The target is a DUF4325 domain-containing protein from Clostridia, possibly just one domain of it.

Target sequence: MIILKNFGSHLTSRTLGKKVRLLILEKLNLSSPNSVILDFANVEMASHSFCDEAFGKLLKEVGLERFKRSIKFWNCSEEIESTIRFVLKERLMEEKELCATC

Starting nanobody, numbered sequentially along the chain: QVQLQESGGGLVQAGGSLRLSCAASGRTSSINLVGWFRQAPGKEREFVATVNFLFDVTVYADFVKGRFTLSRDNAKNMVYLQMNSLKPEDTAVYYCGASSSFSIHRNPENYDYWGQGTQVTVSS

Predicted structure:
Amino acid sequence: MIILKNFGSHLTSRTLGKKVRLLILEKLNLSSPNSVILDFANVEMASHSFCDEAFGKLLKEVGLERFKRSIKFWNCSEEIESTIRFVLKERLMEEKELCATC
Amino acid sequence: QVQLQESGGGLVQAGGSLRLSCAASGRTSSINLVGWFRQAPGKEREFVATVNFLFDVTVYADFVKGRFTLSRDNAKNMVYLQMNSLKPEDTAVYYCGASSSFSIHRNPENYDYWGQGTQVTVSS
Repeated sequence: MIILKNFGSHLTSRTLGKKVRLLILEKLNLSSPNSVILDFANVEMASHSFCDEAFGKLLKEVGLERFKRSIKFWNCSEEIESTIRFVLKERLMEEKELCATC
Repeated sequence: QVQLQESGGGLVQAGGSLRLSCAASGRTSSINLVGWFRQAPGKEREFVATVNFLFDVTVYADFVKGRFTLSRDNAKNMVYLQMNSLKPEDTAVYYCGASSSFSIHRNPENYDYWGQGTQVTVSS
């Protein structure tokens, strides 16, 4: 489990997003079953840049099916959830567009 | 516009079993989270169990202690709560709630759609 409030109530930097992504990858490699709970309790804000660095790039690295099996979101506000959906959708459309040109 | 309908409540002796059903109809394709809550007279709605379909995660309240099992039938848009080893303190109205959220929530405030409730009464 990763408690996002431990990084602050406002998650706004790409540096922090990369730190979270690397922590997720570390836990996925060390645990069986390979899944990670991300608890957003008391997190007031997560920027697009943070969410893309943490989750958008993670999705590209591990793929959609592993992402869905491995990542468990808890307690996201509506605004944070909307931001995460947006960054994940952009990365999925980027992949689809590249494949279509193949 | 999602409608939820609970069924399967009733009177049962302590140690008995009931299976509650939550039927979803309407625009159900956007629903990712379905939870069971209960409310005894004079008390707040209490979390029992929830399932998130998008990430395939189920969470139970601590008092369940393995007695209840949440399951679903996607073809029928049904969610079930199998309740075994029932105790008098399980007596309550049981509600199913639904949300489009992809995250787990145990607070009733995070559920947008509710059924009318089904009474469960456990006699000693």

All structures here, and all judgments of whether a change helped or hurt binding, were computed rather than measured.

The first design made the replacements S101D and F102I in the nanobody's CDR3, and modelling suggested far poorer binding. In the parent, Ser101 hydrogen-bonded to target Glu81, while Phe102 lay against target Phe73, Glu81, Ile84 and Arg85. The variant could not be placed reliably. Aspartate may have repelled Glu81, and isoleucine may have covered less of that broad patch.

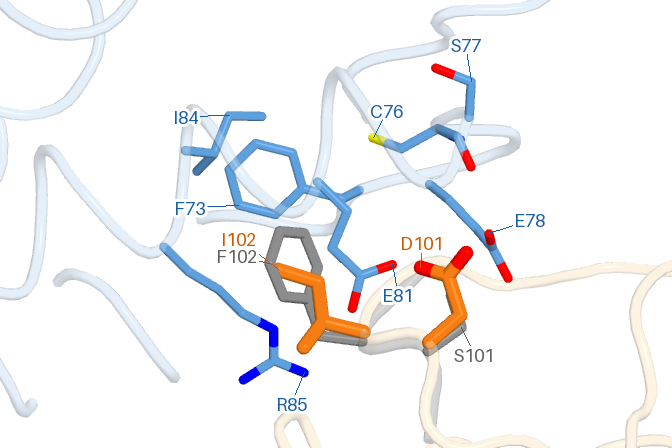
S101D and F102I on the parent's pose near target Phe73, Glu81 and Arg85, with old side chains gray, new ones orange and target residues blue. In every panel, a dashed line is a polar contact in that particular model; the text counts only contacts that most of the models share.

With D56N in CDR2 and I104V and R106Y in CDR3, predicted affinity came out behind the parent's. Position 56 still only grazed target Lys72, Val104 kept the backbone hydrogen bonds to target Phe73 and Asn75, and both Val104 and Tyr106 touched target Trp74. These largely preserved contacts did not explain the decline.

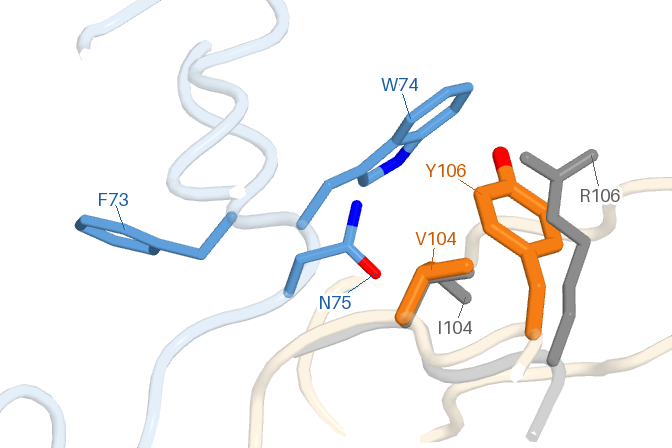
I104V and R106Y beside target Phe73, Trp74 and Asn75.

The model said that F55W, F102L and S103N greatly weakened the interface. The parent's Phe55, in CDR2, rested on target Lys68 and Phe73, and its Ser103 nestled against target Phe73, Trp74 and Cys76, hydrogen-bonding to the Cys76 backbone. No dependable binding mode emerged, perhaps because three closely fitted side chains changed size together.

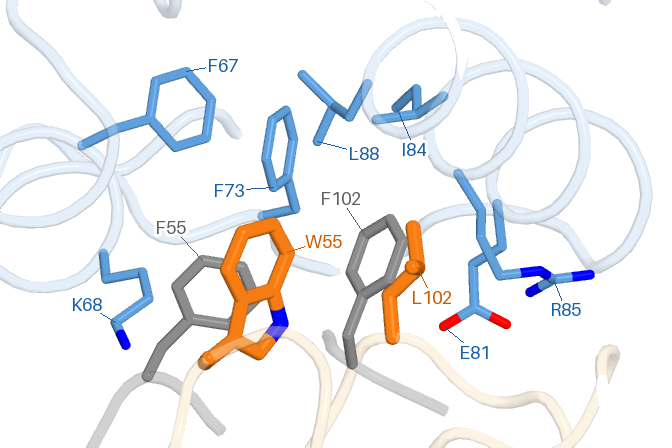
F55W and F102L near target Lys68, Phe73, Ile84 and Arg85.

Next came F55L, V57T and S103H, and the computed verdict was a large loss. The parent's Val57 had leaned on target Lys72. Threonine made that position more polar, leucine removed an aromatic ring, and histidine put a ring where a small serine had fitted. Any of these could have left the complex as uncertain as it was.

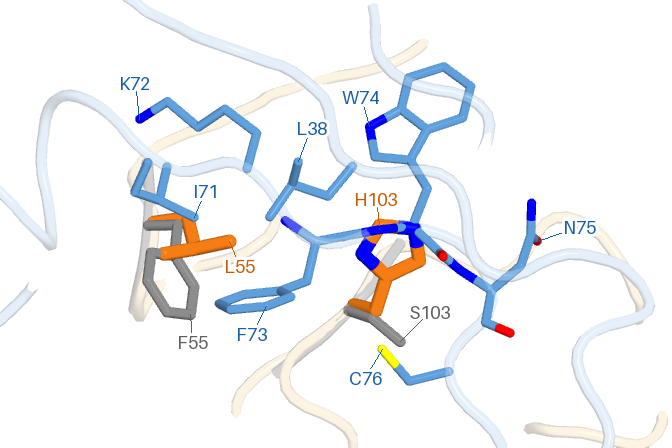
F55L and S103H on the parent's pose near target Lys72, Phe73, Trp74 and Cys76.

Under N32S and I104F, expected affinity fell sharply, and the model found no convincing arrangement. The parent's Asn32, in CDR1, had only brushed target Arg85. Its Ile104, however, paired backbone to backbone with target Phe73 and Asn75 at the end of a strand, where a bulky ring might have interfered.

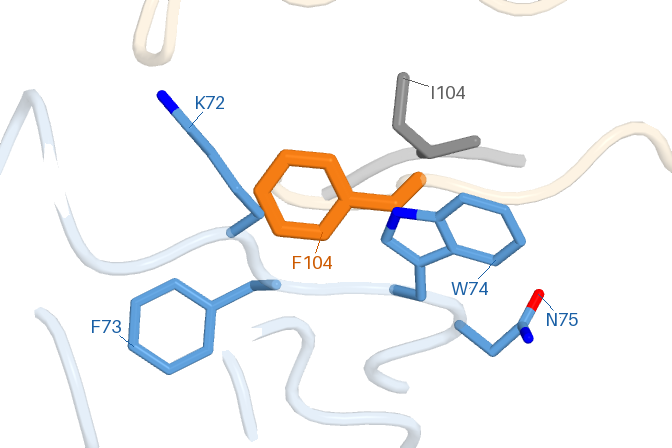
I104F on the parent's pose beside target Phe73, Trp74 and Asn75.

Evaluating S103Y with I104M suggested much poorer binding, with no trustworthy complex. Both positions had hydrogen-bonded to the target's backbone and touched its Trp74. Tyrosine probably needed more room than serine, while methionine lacked the branching near the backbone that suits isoleucine to an extended chain.

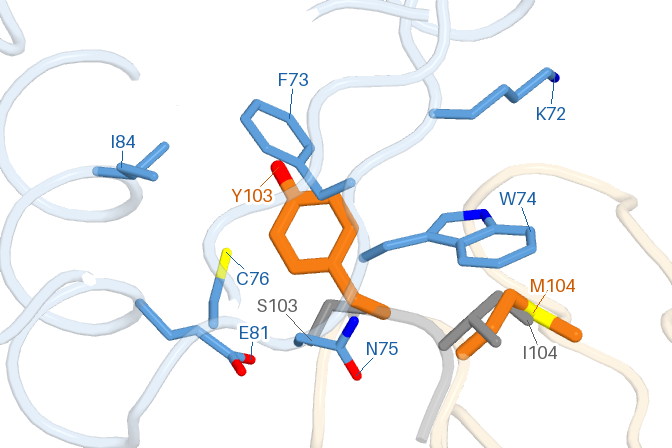
S103Y and I104M on the parent's pose near target Phe73, Trp74 and Cys76.

The S100N and S103F variant came out far behind the parent in predicted affinity, and its placement was unresolved. The parent's Ser100 reached target Arg85 through its backbone, which asparagine could in principle also do. Phenylalanine at 103 was the likelier problem, since it added bulk and had no hydroxyl to offer target Cys76.

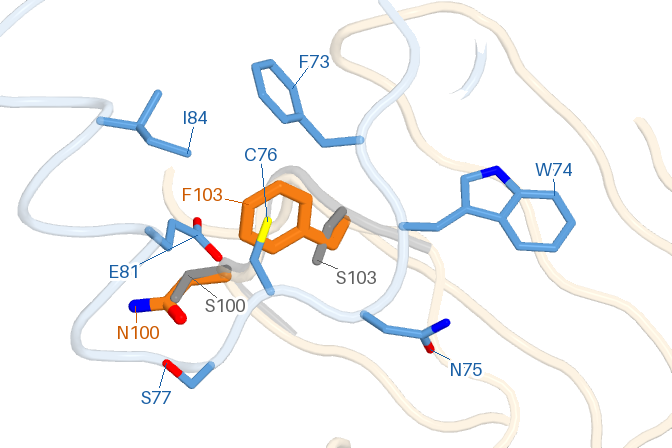
S100N and S103F on the parent's pose near target Trp74, Cys76 and Glu81.

According to the model, D56Y, F102A and S103D severely weakened the interface, leaving no clear pose. The nanobody's Asp56 had made little contact. Alanine at 102, though, removed the ring that bridged the target's strand and helix, and aspartate at 103 may have put a negative charge too near target Glu81.

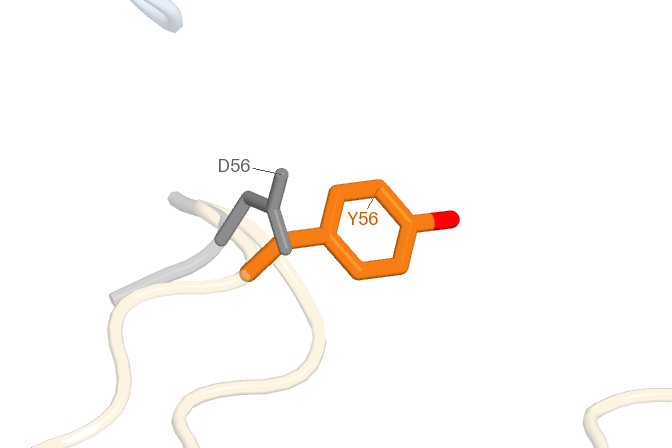
D56Y on the parent's pose, with no target residue close enough to draw.

For F55L with H105L, the predicted verdict was a heavy loss. The parent's His105 lay against target Asn75 and hydrogen-bonded to the backbone of target Cys76, which a leucine side chain cannot do. With the ring at 55 also gone and no reliable structure, the two effects could not be separated.

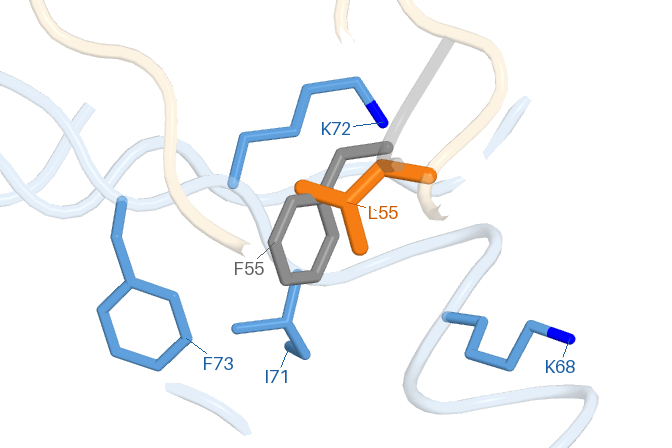
F55L beside target Lys68, Lys72 and Phe73.

With N32R and S103R, computed affinity dropped steeply and the nanobody found no settled position. Arginine at 32 may have been repelled by target Arg85, which the old asparagine had just reached. At 103, a long charged side chain probably fitted poorly into serine's place.

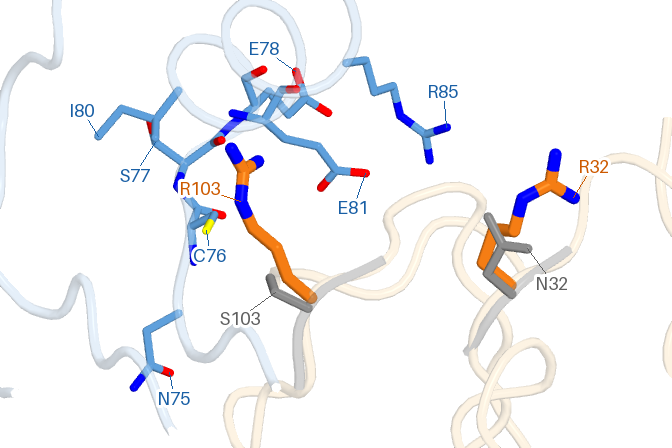
N32R and S103R on the parent's pose near target Cys76, Glu81 and Arg85.

Modelling F55Y with I104V suggested better binding, and this design became the parent. Tyr55 lay on target Lys72 and Phe73 and hydrogen-bonded to the Phe73 backbone, giving up the Lys68 contact and the backbone bond to Lys72. Val104 retained isoleucine's contacts, while the nanobody's Ser103 stopped packing against target Phe73 and Cys76. Either replacement could have supplied the gain.

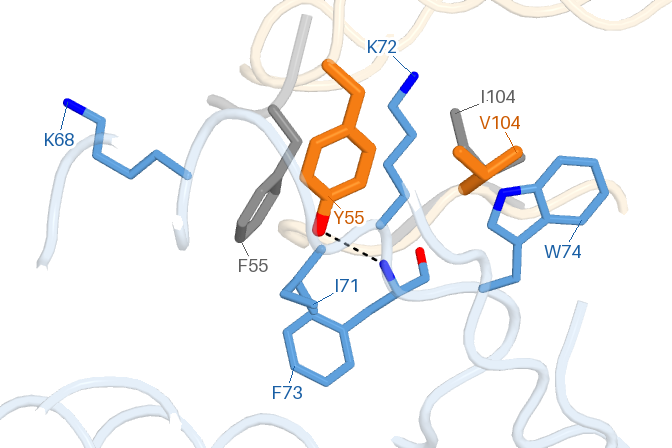
F55Y and I104V beside target Lys72, Phe73 and Trp74.

Set against this new parent, N32Q, F102V and S103V came out far behind in predicted affinity, with no credible complex. Position 32 had contributed little contact. Valine, however, could hardly span the target surface that Phe102 had covered, or make Ser103's hydrogen bond to target Cys76.

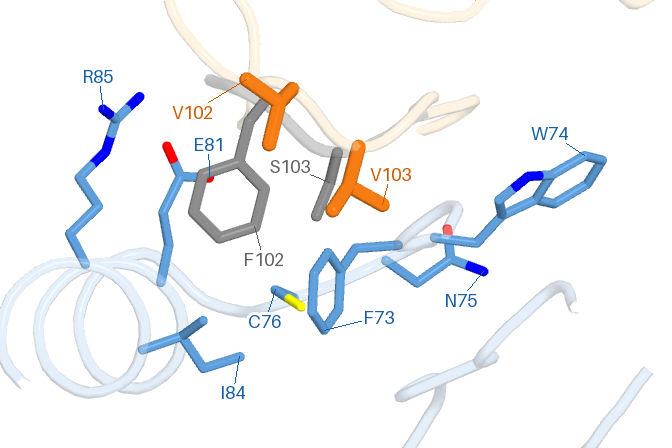
F102V and S103V on the parent's pose near target Phe73, Cys76 and Ile84.

The model said that Y55F with N110G weakened the interface considerably. The restored Phe55 touched target Phe67, Lys68 and Phe73, exchanging tyrosine's bond to Phe73 for a backbone bond to Lys72, and Ser103 recovered its packing. Position 110 had no lasting target contact in either form. The contacts offered no clear explanation, though glycine may have loosened CDR3.

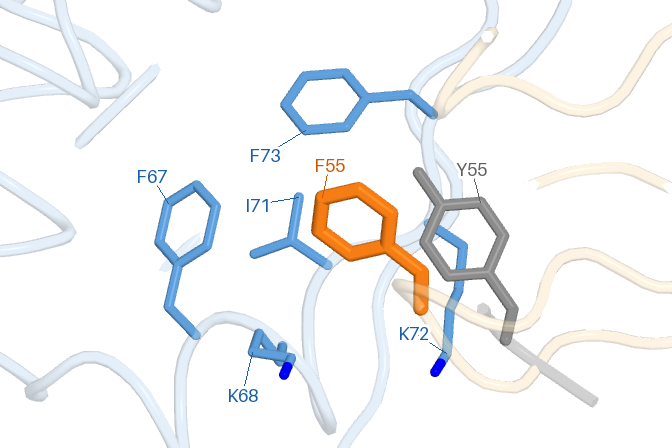
Y55F beside target Phe67, Lys68 and Phe73.

L54T and V57A, both in CDR2, drew a computed verdict of a large loss. Neither leucine nor threonine at 54 consistently touched the target, and Ala57 only skimmed target Lys72, where valine had rested against it. That modest difference seemed too little to account for the result.

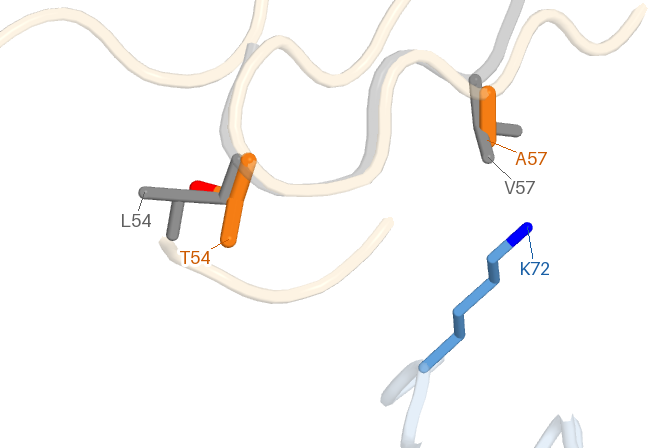
L54T and V57A near target Lys72.

Under N32D and Y55F, predicted affinity went down markedly. Asp32 formed a salt bridge with target Arg85, Phe55 returned to target Lys68 and Phe73, and Ser103 regained its packing. The contacts left the drop unexplained, and a new charge pair was evidently no guarantee of improvement.

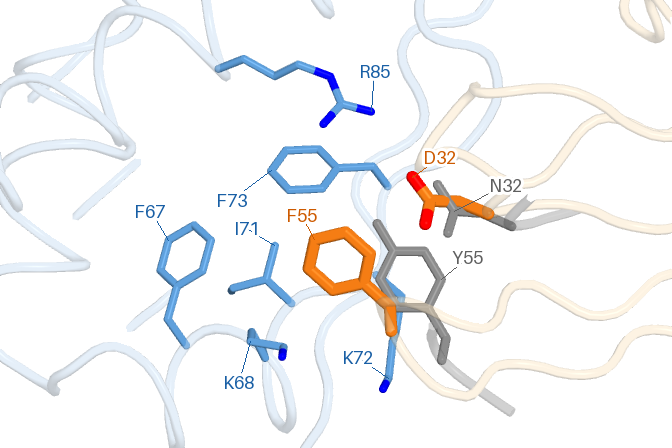
N32D and Y55F near target Lys68, Phe73 and Arg85.

Calculations on F102Q with S103F suggested far poorer binding and gave no dependable pose. The pair moved an aromatic ring one step along CDR3. This probably left a polar glutamine facing greasy target Phe73 and Ile84, and crowded the spot where serine had bonded to target Cys76.

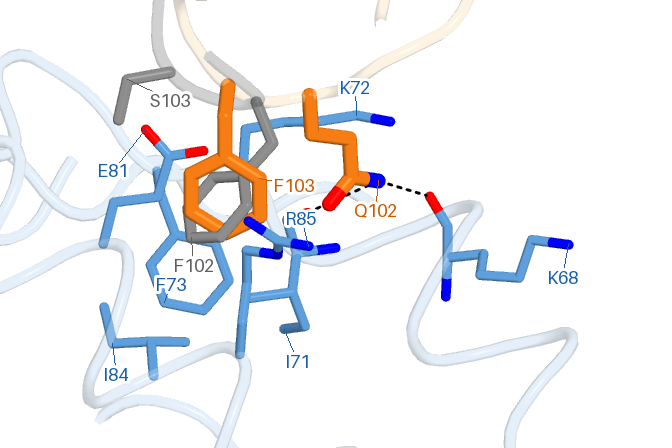
F102Q and S103F near target Phe73, Glu81 and Ile84.

The N52V and Y55F variant came out ahead in predicted affinity and became the parent. Phe55 lay against target Phe67, Lys68 and Phe73, while Ser103 recovered its packing and added a backbone hydrogen bond to target Glu81. Position 52 made no persistent target contact before or after. Since Y55F had fared badly with other partners, Val52 may have helped indirectly by shaping CDR2.

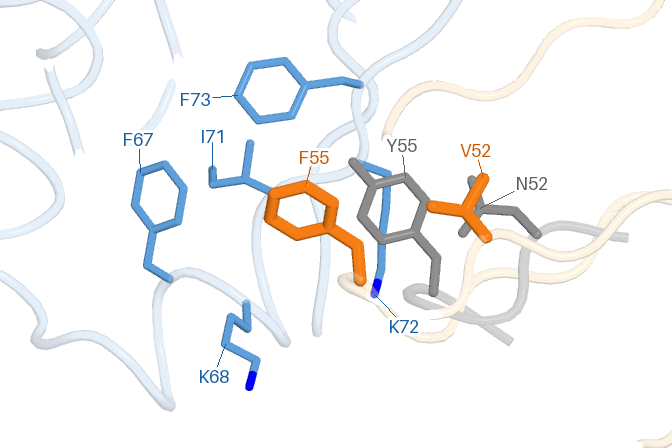
N52V and Y55F near target Phe67, Lys68 and Phe73.

The model said that N32D, V57A and D112K strengthened the interface, and all three were carried forward. In CDR3, Lys112 formed a salt bridge with target Glu78, where aspartate had made no stable contact. Ala57 stayed against target Lys72, the nanobody's Asp56 gained a backbone bond to that lysine, and Asp32 had no regular target contact. The new charge pair was a plausible contributor, but was never tested alone.

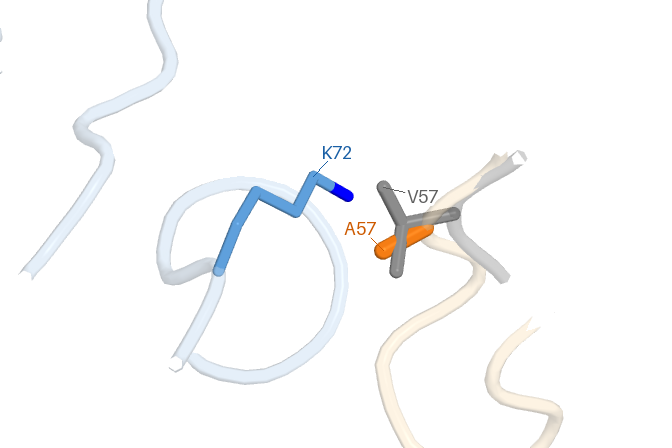
V57A beside target Lys72.

For V59S, S101W and V104L, the computed verdict was a large loss, with no reliable complex. The parent's Val59 and Val104 both touched target Trp74, and its Ser101 hydrogen-bonded to target Glu81. The replacements may have disturbed the nonpolar cover on Trp74 while forcing a large ring against the helix.

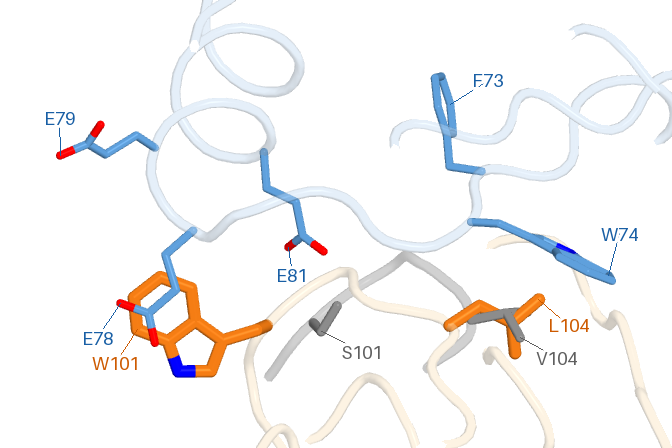
S101W and V104L on the parent's pose near target Trp74, Glu78 and Glu81.

The best design overall carried N32D, N52V, V57A, I104V and D112K, with position 55 back at phenylalanine. It had a confidently modelled interface and was predicted to bind far better than the start.

Final nanobody: QVQLQESGGGLVQAGGSLRLSCAASGRTSSIDLVGWFRQAPGKEREFVATVVFLFDATVYADFVKGRFTLSRDNAKNMVYLQMNSLKPEDTAVYYCGASSSFSVHRNPENYKYWGQGTQVTVSS

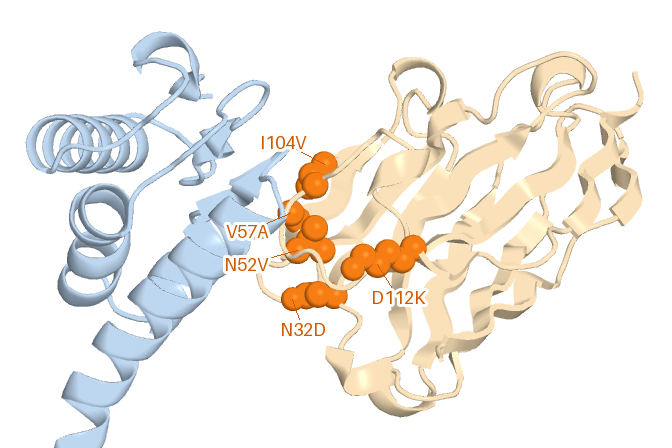
The final complex, with the target pale blue, the nanobody pale orange and the changed side chains as orange spheres.

Against this target, the predictions favored a binder that follows the strand and loop from Lys72 to Cys76 and reaches the helix bearing Glu81 and Arg85. CDR3 carried most of the interface. It did best with phenylalanine at 102 against target Phe73 and Ile84, small serines at 101 and 103 bonding to target Glu81 and Cys76, valine or isoleucine at 104 for backbone pairing, and histidine at 105 bonding to target Cys76.

Around that core, the models favored phenylalanine or tyrosine at 55 against target Phe73, and Val59 and Arg106 alongside target Trp74. Valine at 52 and a lysine at 112 facing target Glu78 each accompanied a predicted gain, while Asp32 and Ala57 appeared in both gains and losses.

The predictions argued against shrinking Phe102, enlarging Ser103, or placing phenylalanine, methionine or leucine at 104. Every design containing such a change lost its reliable pose, although each also carried other replacements, so the evidence was stronger for preserving this stretch as a whole than for any single residue.